# Nanobody substitutions against the Microbacterium tail terminator

The starting design is a 117-residue nanobody (VHH) that sits against a largely helical face of the tail terminator from Microbacterium.

Target sequence: MDDATLTKTICAALGRIPGWIWDENAEYPPDRIGVYYGAIPDKPDRAVGVRMYSIPVDDENTERIRRVQARIRGSRHDRADADRLATITRAVLVAMLPPAGISEILFYSTGDLGSDNNQREQRTENFTVSLDNQESAS

Starting nanobody: QVQLQESGGGLVQPGGSLRLSCAASGSISSADAVGWYRQAPGKQREPVAISLRDGTTYYAEPVKGRFTISRDNAQNKVYLQMNSLKPEDTAVYYCWLLFKYDETASWGQGTQVTVSS

The two are predicted to dock like this:
């Protein structure tokens, strides 16, 4: 499973949360929480962007391990909204049955990015994703 | 490690009600989230209802207005009141908890709910 497919798989899982939307081919209704591959745009206010990043490791299993970040932005002037969206993101990703190609998703850490120029609080939720092993050579 | 035990499942006719209960072996008051998931035959496990620590609740769209999650922190129990049951609600229902620094959620073994005439 390549990184883009993995990232979109996670986006799709988040998009199934009631009130959330993942659709690469549509503009989102303003009353939805928008899920994005990568950077989050200025609208809607409530948004979650999913990205992969490499970790510096010298472990021979680094091909199977990925770090995934969900960057969460809440509604204006409502710190609690960002915290709630971050908690739901974490709950869904660690609670779901891993999709094909993924053996597990584990919570790693939370980050607090403070507020932006429009007083929208941002959080990160960070995960370690283990991919399925290739079959052993006979 | 908190252990969870569901009860209250069973066979019920369409339009009927059931109340699921989940007993936790330890305190649930500090959990970031508690809730219920379900898995119907041949489908992915899906969230049904989630209660956050601050009392905020989330419901899957097919169950909104029919199901109510509640918790009793003093007795360490989580409930799911299921009203107006439909055949499409047939699934194994799982209770779960998530604490802030846990890598993954704690799960019950599940209880079967079957809605059939």
């Amino acid at each position: 499973m390549d990184d883009a497919t993995l990232t979109k798989t996670i986006c799709a899982a988040l998009g199934r949360i009631p009130g959330w939307i993942w659709d690469e081919n549509a503009e989102y209704p303003p009353d939805r929480i928008g899920v994005y591959y990568g950077a989050i745009p200025d609208k809607p206010d409530r948004a979650v962007g999913v990205r992969m990043y490499s970790i510096p490791v010298d472990d021979e299993n680094t091909e199977r391990i990925r770090r995934v970040q969900a960057r969460i932005r809440g509604s204006r002037h409502d710190r609690a909204d960002a915290d709630r969206l971050a908690t739901i993101t974490r709950a869904v990703l660690v609670a779901m049955l891993p999709p094909a190609g993924i053996s597990e998703i584990l919570f790693y850490s939370t980050g607090d990015l403070g507020s932006d120029n429009n007083q929208r609080e941002q959080r990160t939720e960070n995960f370690t994703v283990s991919l399925d092993n290739q079959e052993s050579a006979s | 490690q908190v252990q969870l035990q569901e009860s209250g499942g069973g066979l019920v006719q369409p339009g009927g009600s059931l109340r699921l209960s989940c007993a936790a072996s330890g305190s649930i008051s500090s959990a970031d989230a508690v809730g219920w998931y379900r898995q119907a035959p041949g489908k992915q496990r899906e969230p049904v209802a989630i209660s956050l620590r601050d009392g905020t609740t989330y419901y899957a769209e097919p169950v909104k207005g029919r199901f109510t999650i509640s918790r009793d922190n003093a007795q360490n129990k989580v409930y799911l009141q299921m009203n107006s049951l439909k055949p499409e609600d047939t699934a194994v229902y799982y209770c779960w908890l998530l604490f802030k620094y846990d890598e993954t959620a704690s799960w019950g073994q599940g209880t079967q709910v079957t809605v059939s005439s």

Numbering runs sequentially along each chain, not by an antibody scheme. Target residues are marked as such, and all others belong to the binder. Every structure is a prediction, and every effect comes from comparing modelled interfaces rather than from measurement.

In CDR2, L52, T56 and Y58 cover the area around target R84, T87 and I88, and D54 forms a salt bridge with target R84. D32 in CDR1 pairs with target R90. In CDR3, W96 and L98 lie against target R90, A91 and V94, while E103 reaches target L106 and F107. Framework Y37 and W107 flank target A95. Each step is compared with the parent, the best design up to that point.

Step 1. L52K/L98A replaces two leucines: L52 rests on target R84, T87 and I88, and L98 on target R90, A91 and V94. With this pair in place, the binder is predicted to bind far worse. The model cannot place it reliably. Lysine brings positive charge near target R84 and alanine removes hydrophobic bulk, so either could be responsible.

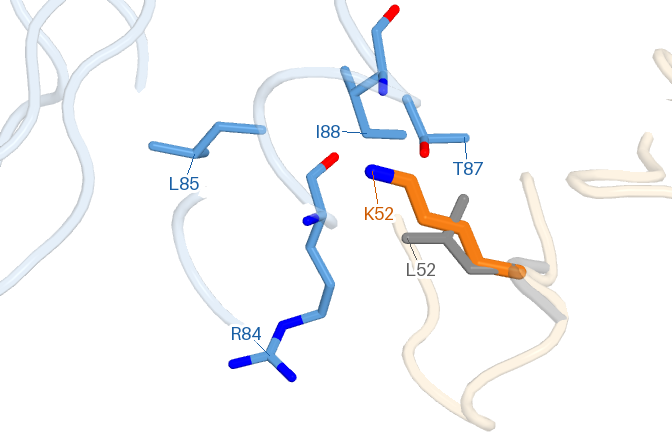
L52K, overlaid on the starting pose, beside target R84, L85, T87 and I88, with the old side chain gray, the new one orange and target residues blue. Each close-up shows one of several predicted models, with close polar atoms joined by dashes; the text follows the consensus of the predictions, so the two can differ.

Step 2. Y59L/L98F changes a CDR2 tyrosine that grazes target P18 and the leucine over target R90, A91 and V94. Calculations indicate that the pair favors complex formation, and it becomes the parent. Both positions keep their partners, but the pose shifts. Framework P47 meets target R16 and P18, and W96 reaches target A95. D32 loses its salt bridge, Y37 leaves target A95 and L52 leaves target T87. The phenyl ring may cover the helix more fully, though this step alone cannot divide the credit.

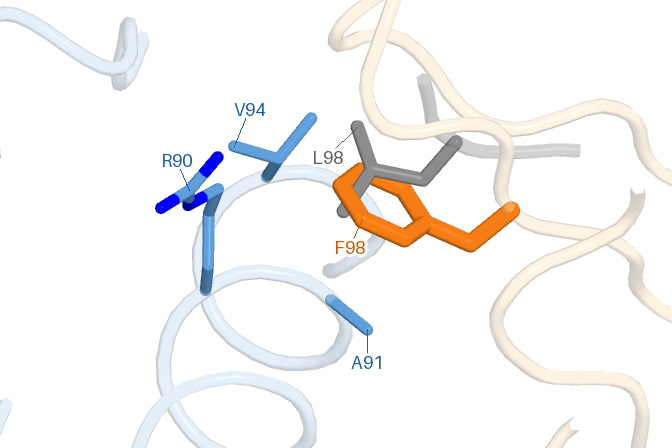
L98F with target R90, A91 and V94.

Step 3. I50M alters a CDR2 residue in light contact with target P18 and I88. It is expected to weaken binding greatly. Methionine brushes target I17 and V92 as well, but T56 comes off target R84 and A105 off target A95. The longer chain probably disturbs how the binder seats.

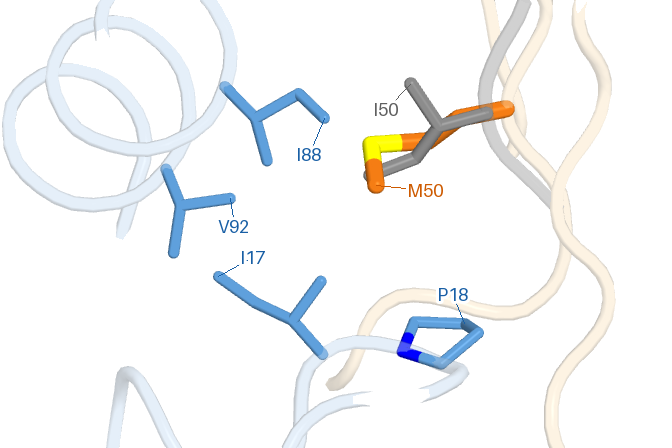
I50M among target I17, P18, I88 and V92.

Step 4. D54N/Y58A replaces the aspartate paired with target R84 and the tyrosine lying on target P18 and I88. With both, the modelled binder holds the target much less firmly. N54 only skims target R84, and A58 keeps target P18 but not I88. Lost charge pairing and lost hydrophobic cover may both contribute.

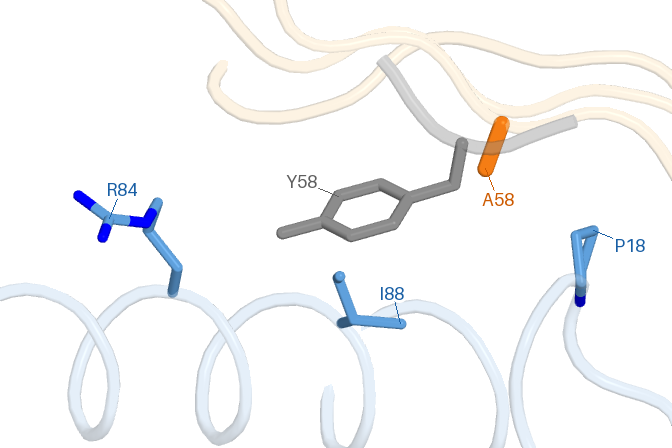
Y58A near target P18, R84 and I88.

Step 5. E103H changes the CDR3 glutamate that leans on target F107, a strand residue. The computed call is better, and the substitution is carried forward. Histidine touches the same residue, so the contacts do not explain the gain. Its polar ring may suit the aromatic neighbor better than a carboxylate does.

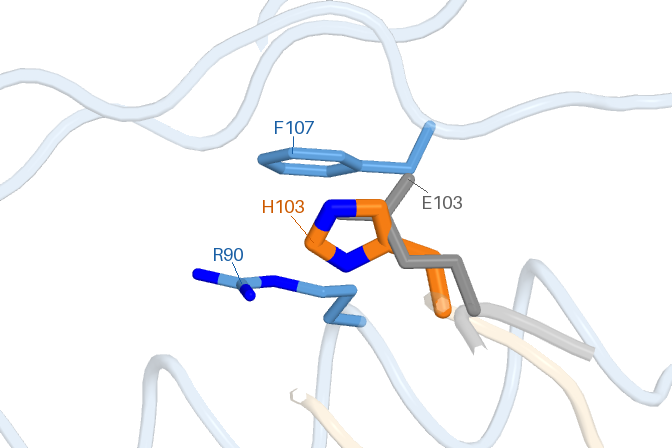
E103H beside target R90 and F107.

Step 6. W96F/A105F changes two CDR3 residues that meet target A95, with W96 also covering target A91. The resulting binder is predicted to bind far worse. F96 has no consistent contact, and although F105 touches target V94 and A95, W107 loses its hydrogen bond to the backbone of target A95. K100 leaves its packing against target T87 and gains a backbone hydrogen bond to target R90. The smaller ring may leave a gap while the added one crowds W107.

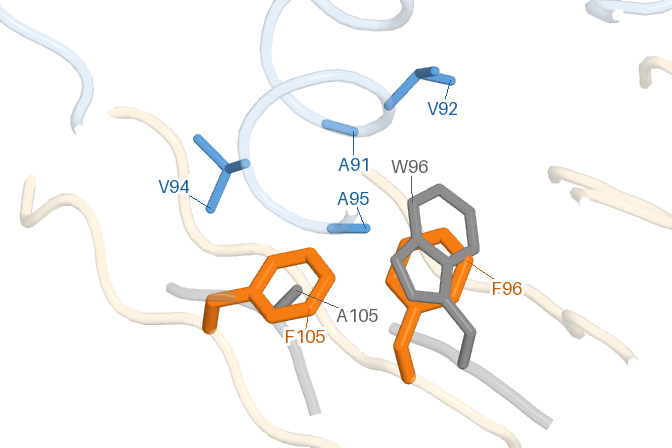
A105F and W96F around target A91, V92, V94 and A95.

Step 7. D32L/D54Q removes two aspartates: D32 now only grazes target T87, while D54 bridges to target R84. Calculations indicate that this strongly disfavors the complex. No dependable pose emerges. Giving up two negative charges opposite an arginine-bearing helix is a likely cause, with each one's share unknown.

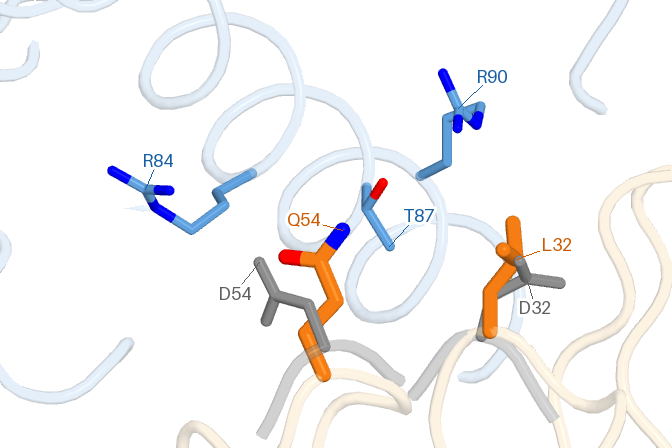
D32L and D54Q facing target R84, T87 and R90.

Step 8. A33D/I50Y changes a CDR1 alanine just touching target A91 and the isoleucine that skims target I17, P18, I88 and V92. The pair is expected to weaken binding severely. The model finds no arrangement it can trust. Aspartate may bury a charge against a nonpolar surface, and tyrosine may be too large for its space.

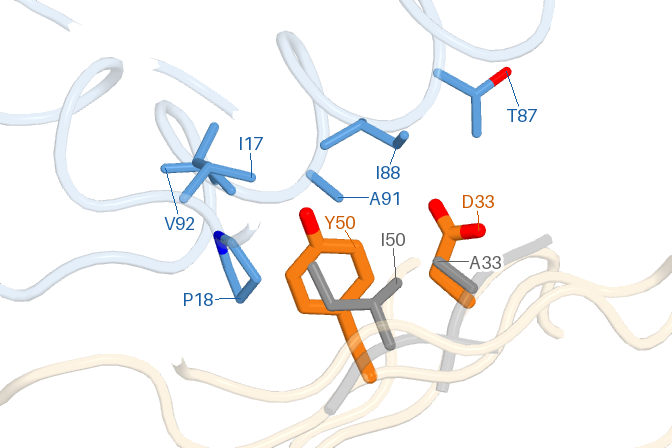
I50Y and A33D with target I17, P18, T87, I88, A91 and V92.

Step 9. D32Y/H103F replaces the aspartate at the edge of target T87 and the histidine against target F107. With these, the binder is predicted to hold much less firmly. Y32 hydrogen-bonds to and rests on target T87, F103 touches target R90 and F107, and Y58 gains target P18. However, K100 loses its hydrogen bond to target T87 and its packing against target T87 and R90. The new rings appear to displace the lysine.

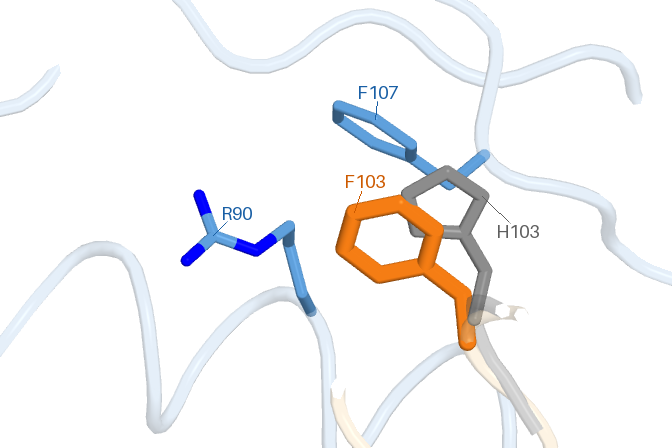
H103F beside target R90 and F107.

Step 10. F98L restores leucine in place of the ring over target R90, A91 and V94. The computed call is far worse. Leucine touches the same residues, the D32 salt bridge returns, framework R45 meets target L97, and K100 makes a backbone hydrogen bond to target R90. Yet P47 leaves target R16 and P18, and K100 no longer hydrogen-bonds to target T87. This single reversal suggests that F98 supports the pose adopted in step 2.

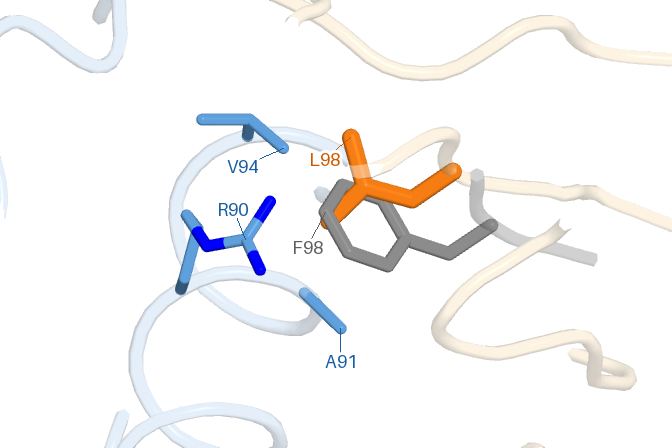
F98L with target R90, A91 and V94.

Step 11. L52I swaps the leucine on target R84 and I88 for its isomer. With it in place, the binder is predicted to bind worse. Its partners are unchanged, so the contacts offer no explanation. Branching closer to the backbone may simply fit less well.

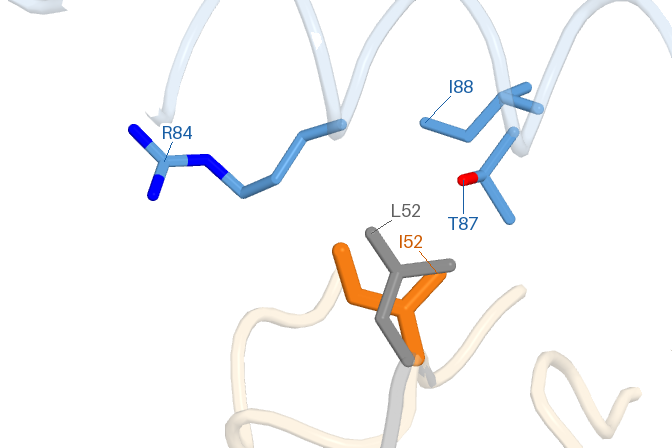
L52I next to target R84, T87 and I88.

Step 12. L59V shortens a side chain that only grazes target P18. Calculations indicate that it is about neutral toward complex formation, and the parent keeps L59. Valine makes the same light contact, while K100 stops packing against target T87 and lies near the like charge of target R90. Position 59 seems too peripheral for this size change to matter.

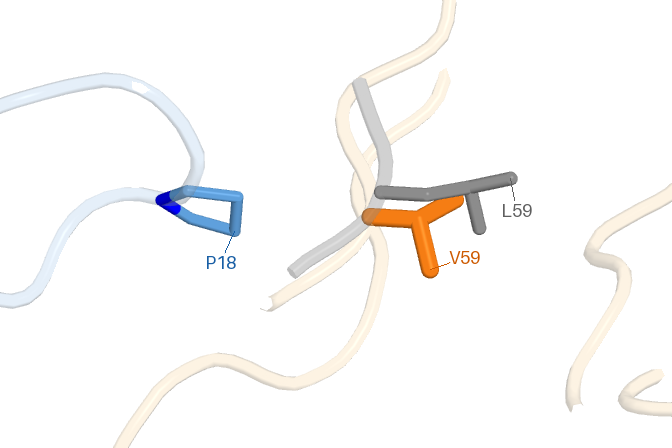
L59V near target P18.

Step 13. T104I changes a CDR3 threonine in faint contact with target V94. It is expected to weaken binding. Isoleucine makes no lasting contact, so its extra hydrophobic surface seems to go unused. K100 stops packing against target T87, but that also happens in step 12 without penalty, leaving the cause unclear.

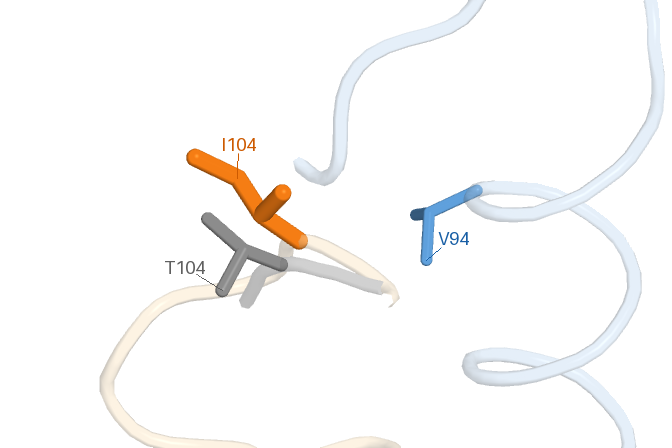
T104I near target V94.

Step 14. D54S/F98I replaces the salt-bridge partner of target R84 and the ring on target R90, A91 and V94. With both, the modelled binder holds far less firmly. Serine hardly reaches target R84, and isoleucine misses target A91. Starting contacts return (D32 with target R90, Y37 with target A95, and the backbone bond from position 103 to target F107), while the P47 contacts and the K100 hydrogen bond to target T87 go. As in step 10, losing the ring seems to undo the pose shift, here alongside a lost charge.

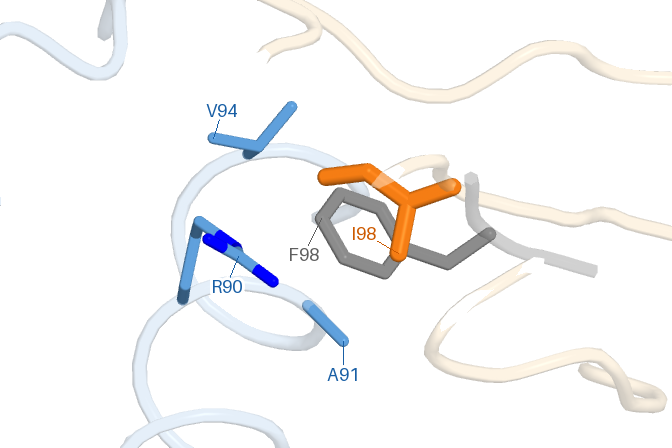
F98I with target R90, A91 and V94.

Step 15. Y58I/H103L replaces the rings resting on target I88 and F107, respectively. The computed call is far worse. I58 covers target P18 and I88, but L103 only brushes target V94, I105, L106 and F107. K100 trades its hold on target T87 for a backbone hydrogen bond to target R90. Looser CDR3 seating is a possible cause, though neither substitution is isolated.

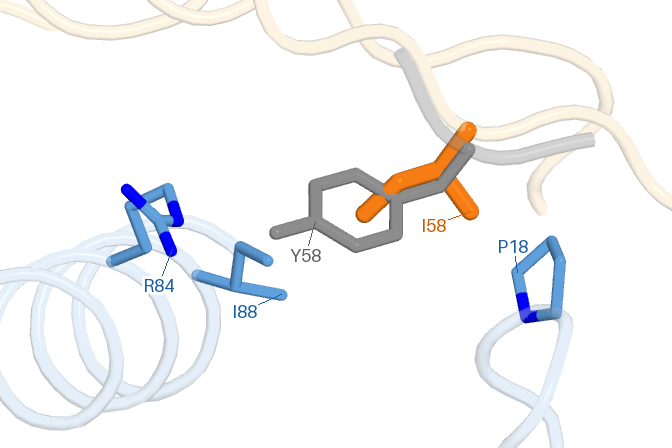
Y58I near target P18, R84 and I88.

Step 16. D54N alone changes the aspartate that bridges to target R84. The binder is predicted to bind far worse. Asparagine keeps only a glancing contact, W96 leaves target A95, Y58 gains target P18, and K100 sits near the like charge of target R90. Because the amide is nearly the same size as the acid, the missing charge is the likely reason.

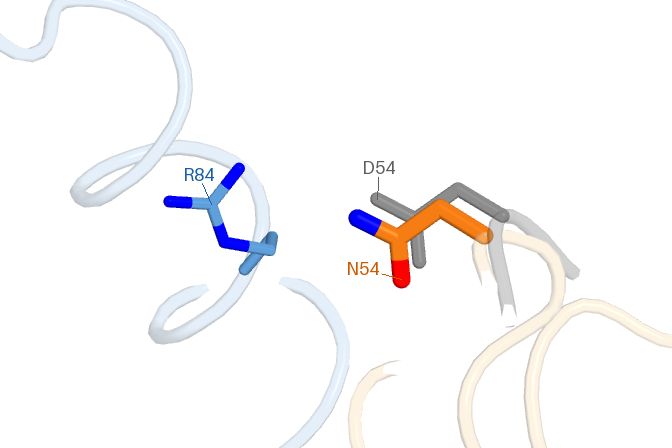
D54N facing target R84.

Step 17. D54Q/A105F changes the partner of target R84 and the alanine against target A95. Calculations indicate that the pair strongly disfavors the complex. The binder has no reliable placement. Glutamine cannot form the salt bridge, and phenylalanine may add crowding, as suspected in step 6.

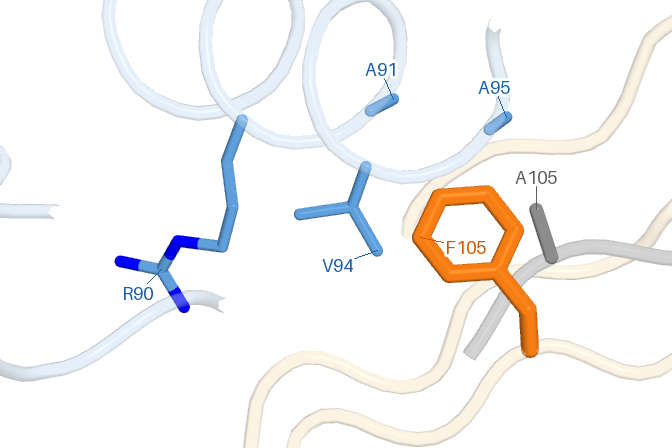
A105F near target R90, A91, V94 and A95.

Step 18. I50L/D54N changes the isoleucine skimming target I17, P18, I88 and V92, along with the aspartate paired with target R84. It is expected to weaken binding greatly. L50 brushes only target I17 and V92, and N54 hardly meets target R84. T56 leaves target R84, and K100 leaves target T87 and lies near target R90, although R45 and Y58 gain target L97 and P18, respectively. D54N is costly by itself, so the effect of I50L is unresolved.

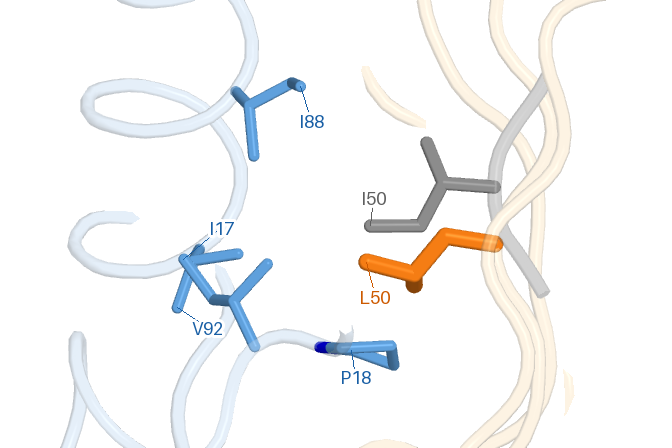
I50L among target I17, P18, I88 and V92.

The best design overall comes from step 5 and carries Y59L/L98F/E103H. It has a confidently modelled interface and is predicted to bind better than the start.

Final nanobody: QVQLQESGGGLVQPGGSLRLSCAASGSISSADAVGWYRQAPGKQREPVAISLRDGTTYLAEPVKGRFTISRDNAQNKVYLQMNSLKPEDTAVYYCWLFFKYDHTASWGQGTQVTVSS

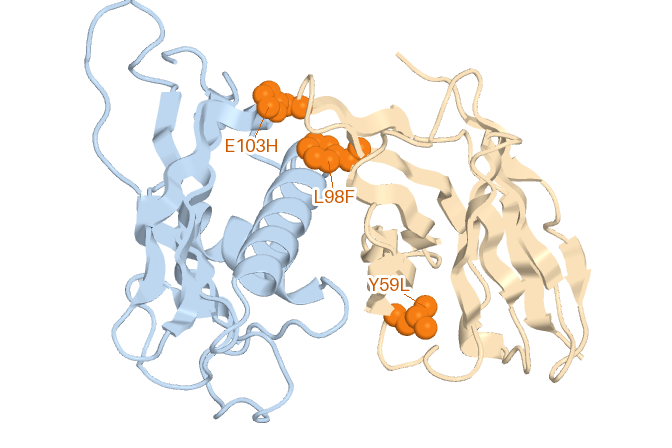
The final complex, with the target pale blue, the binder pale orange and the side chains that differ from the start as orange spheres.

The predictions favor a binder with a negative charge at position 54 opposite target R84 and a phenylalanine at 98 over target R90, A91 and V94. Both are supported by single substitutions, as are leucine over isoleucine at 52, isoleucine over methionine at 50, histidine over glutamate at 103 against target F107, and threonine over isoleucine at 104. Position 59 accepts leucine or valine.

The favored pose also has Y58 on target I88, W96, a small A105 and W107 around target A95, K100 hydrogen-bonded to target T87, and framework Q44 and P47 at target R16. These preferences are less certain, since they rest on paired substitutions or on contacts alone. The models argue against neutralizing D54, swapping F98 for an aliphatic residue, lengthening the side chain at 50, and adding contacts that push K100 off target T87.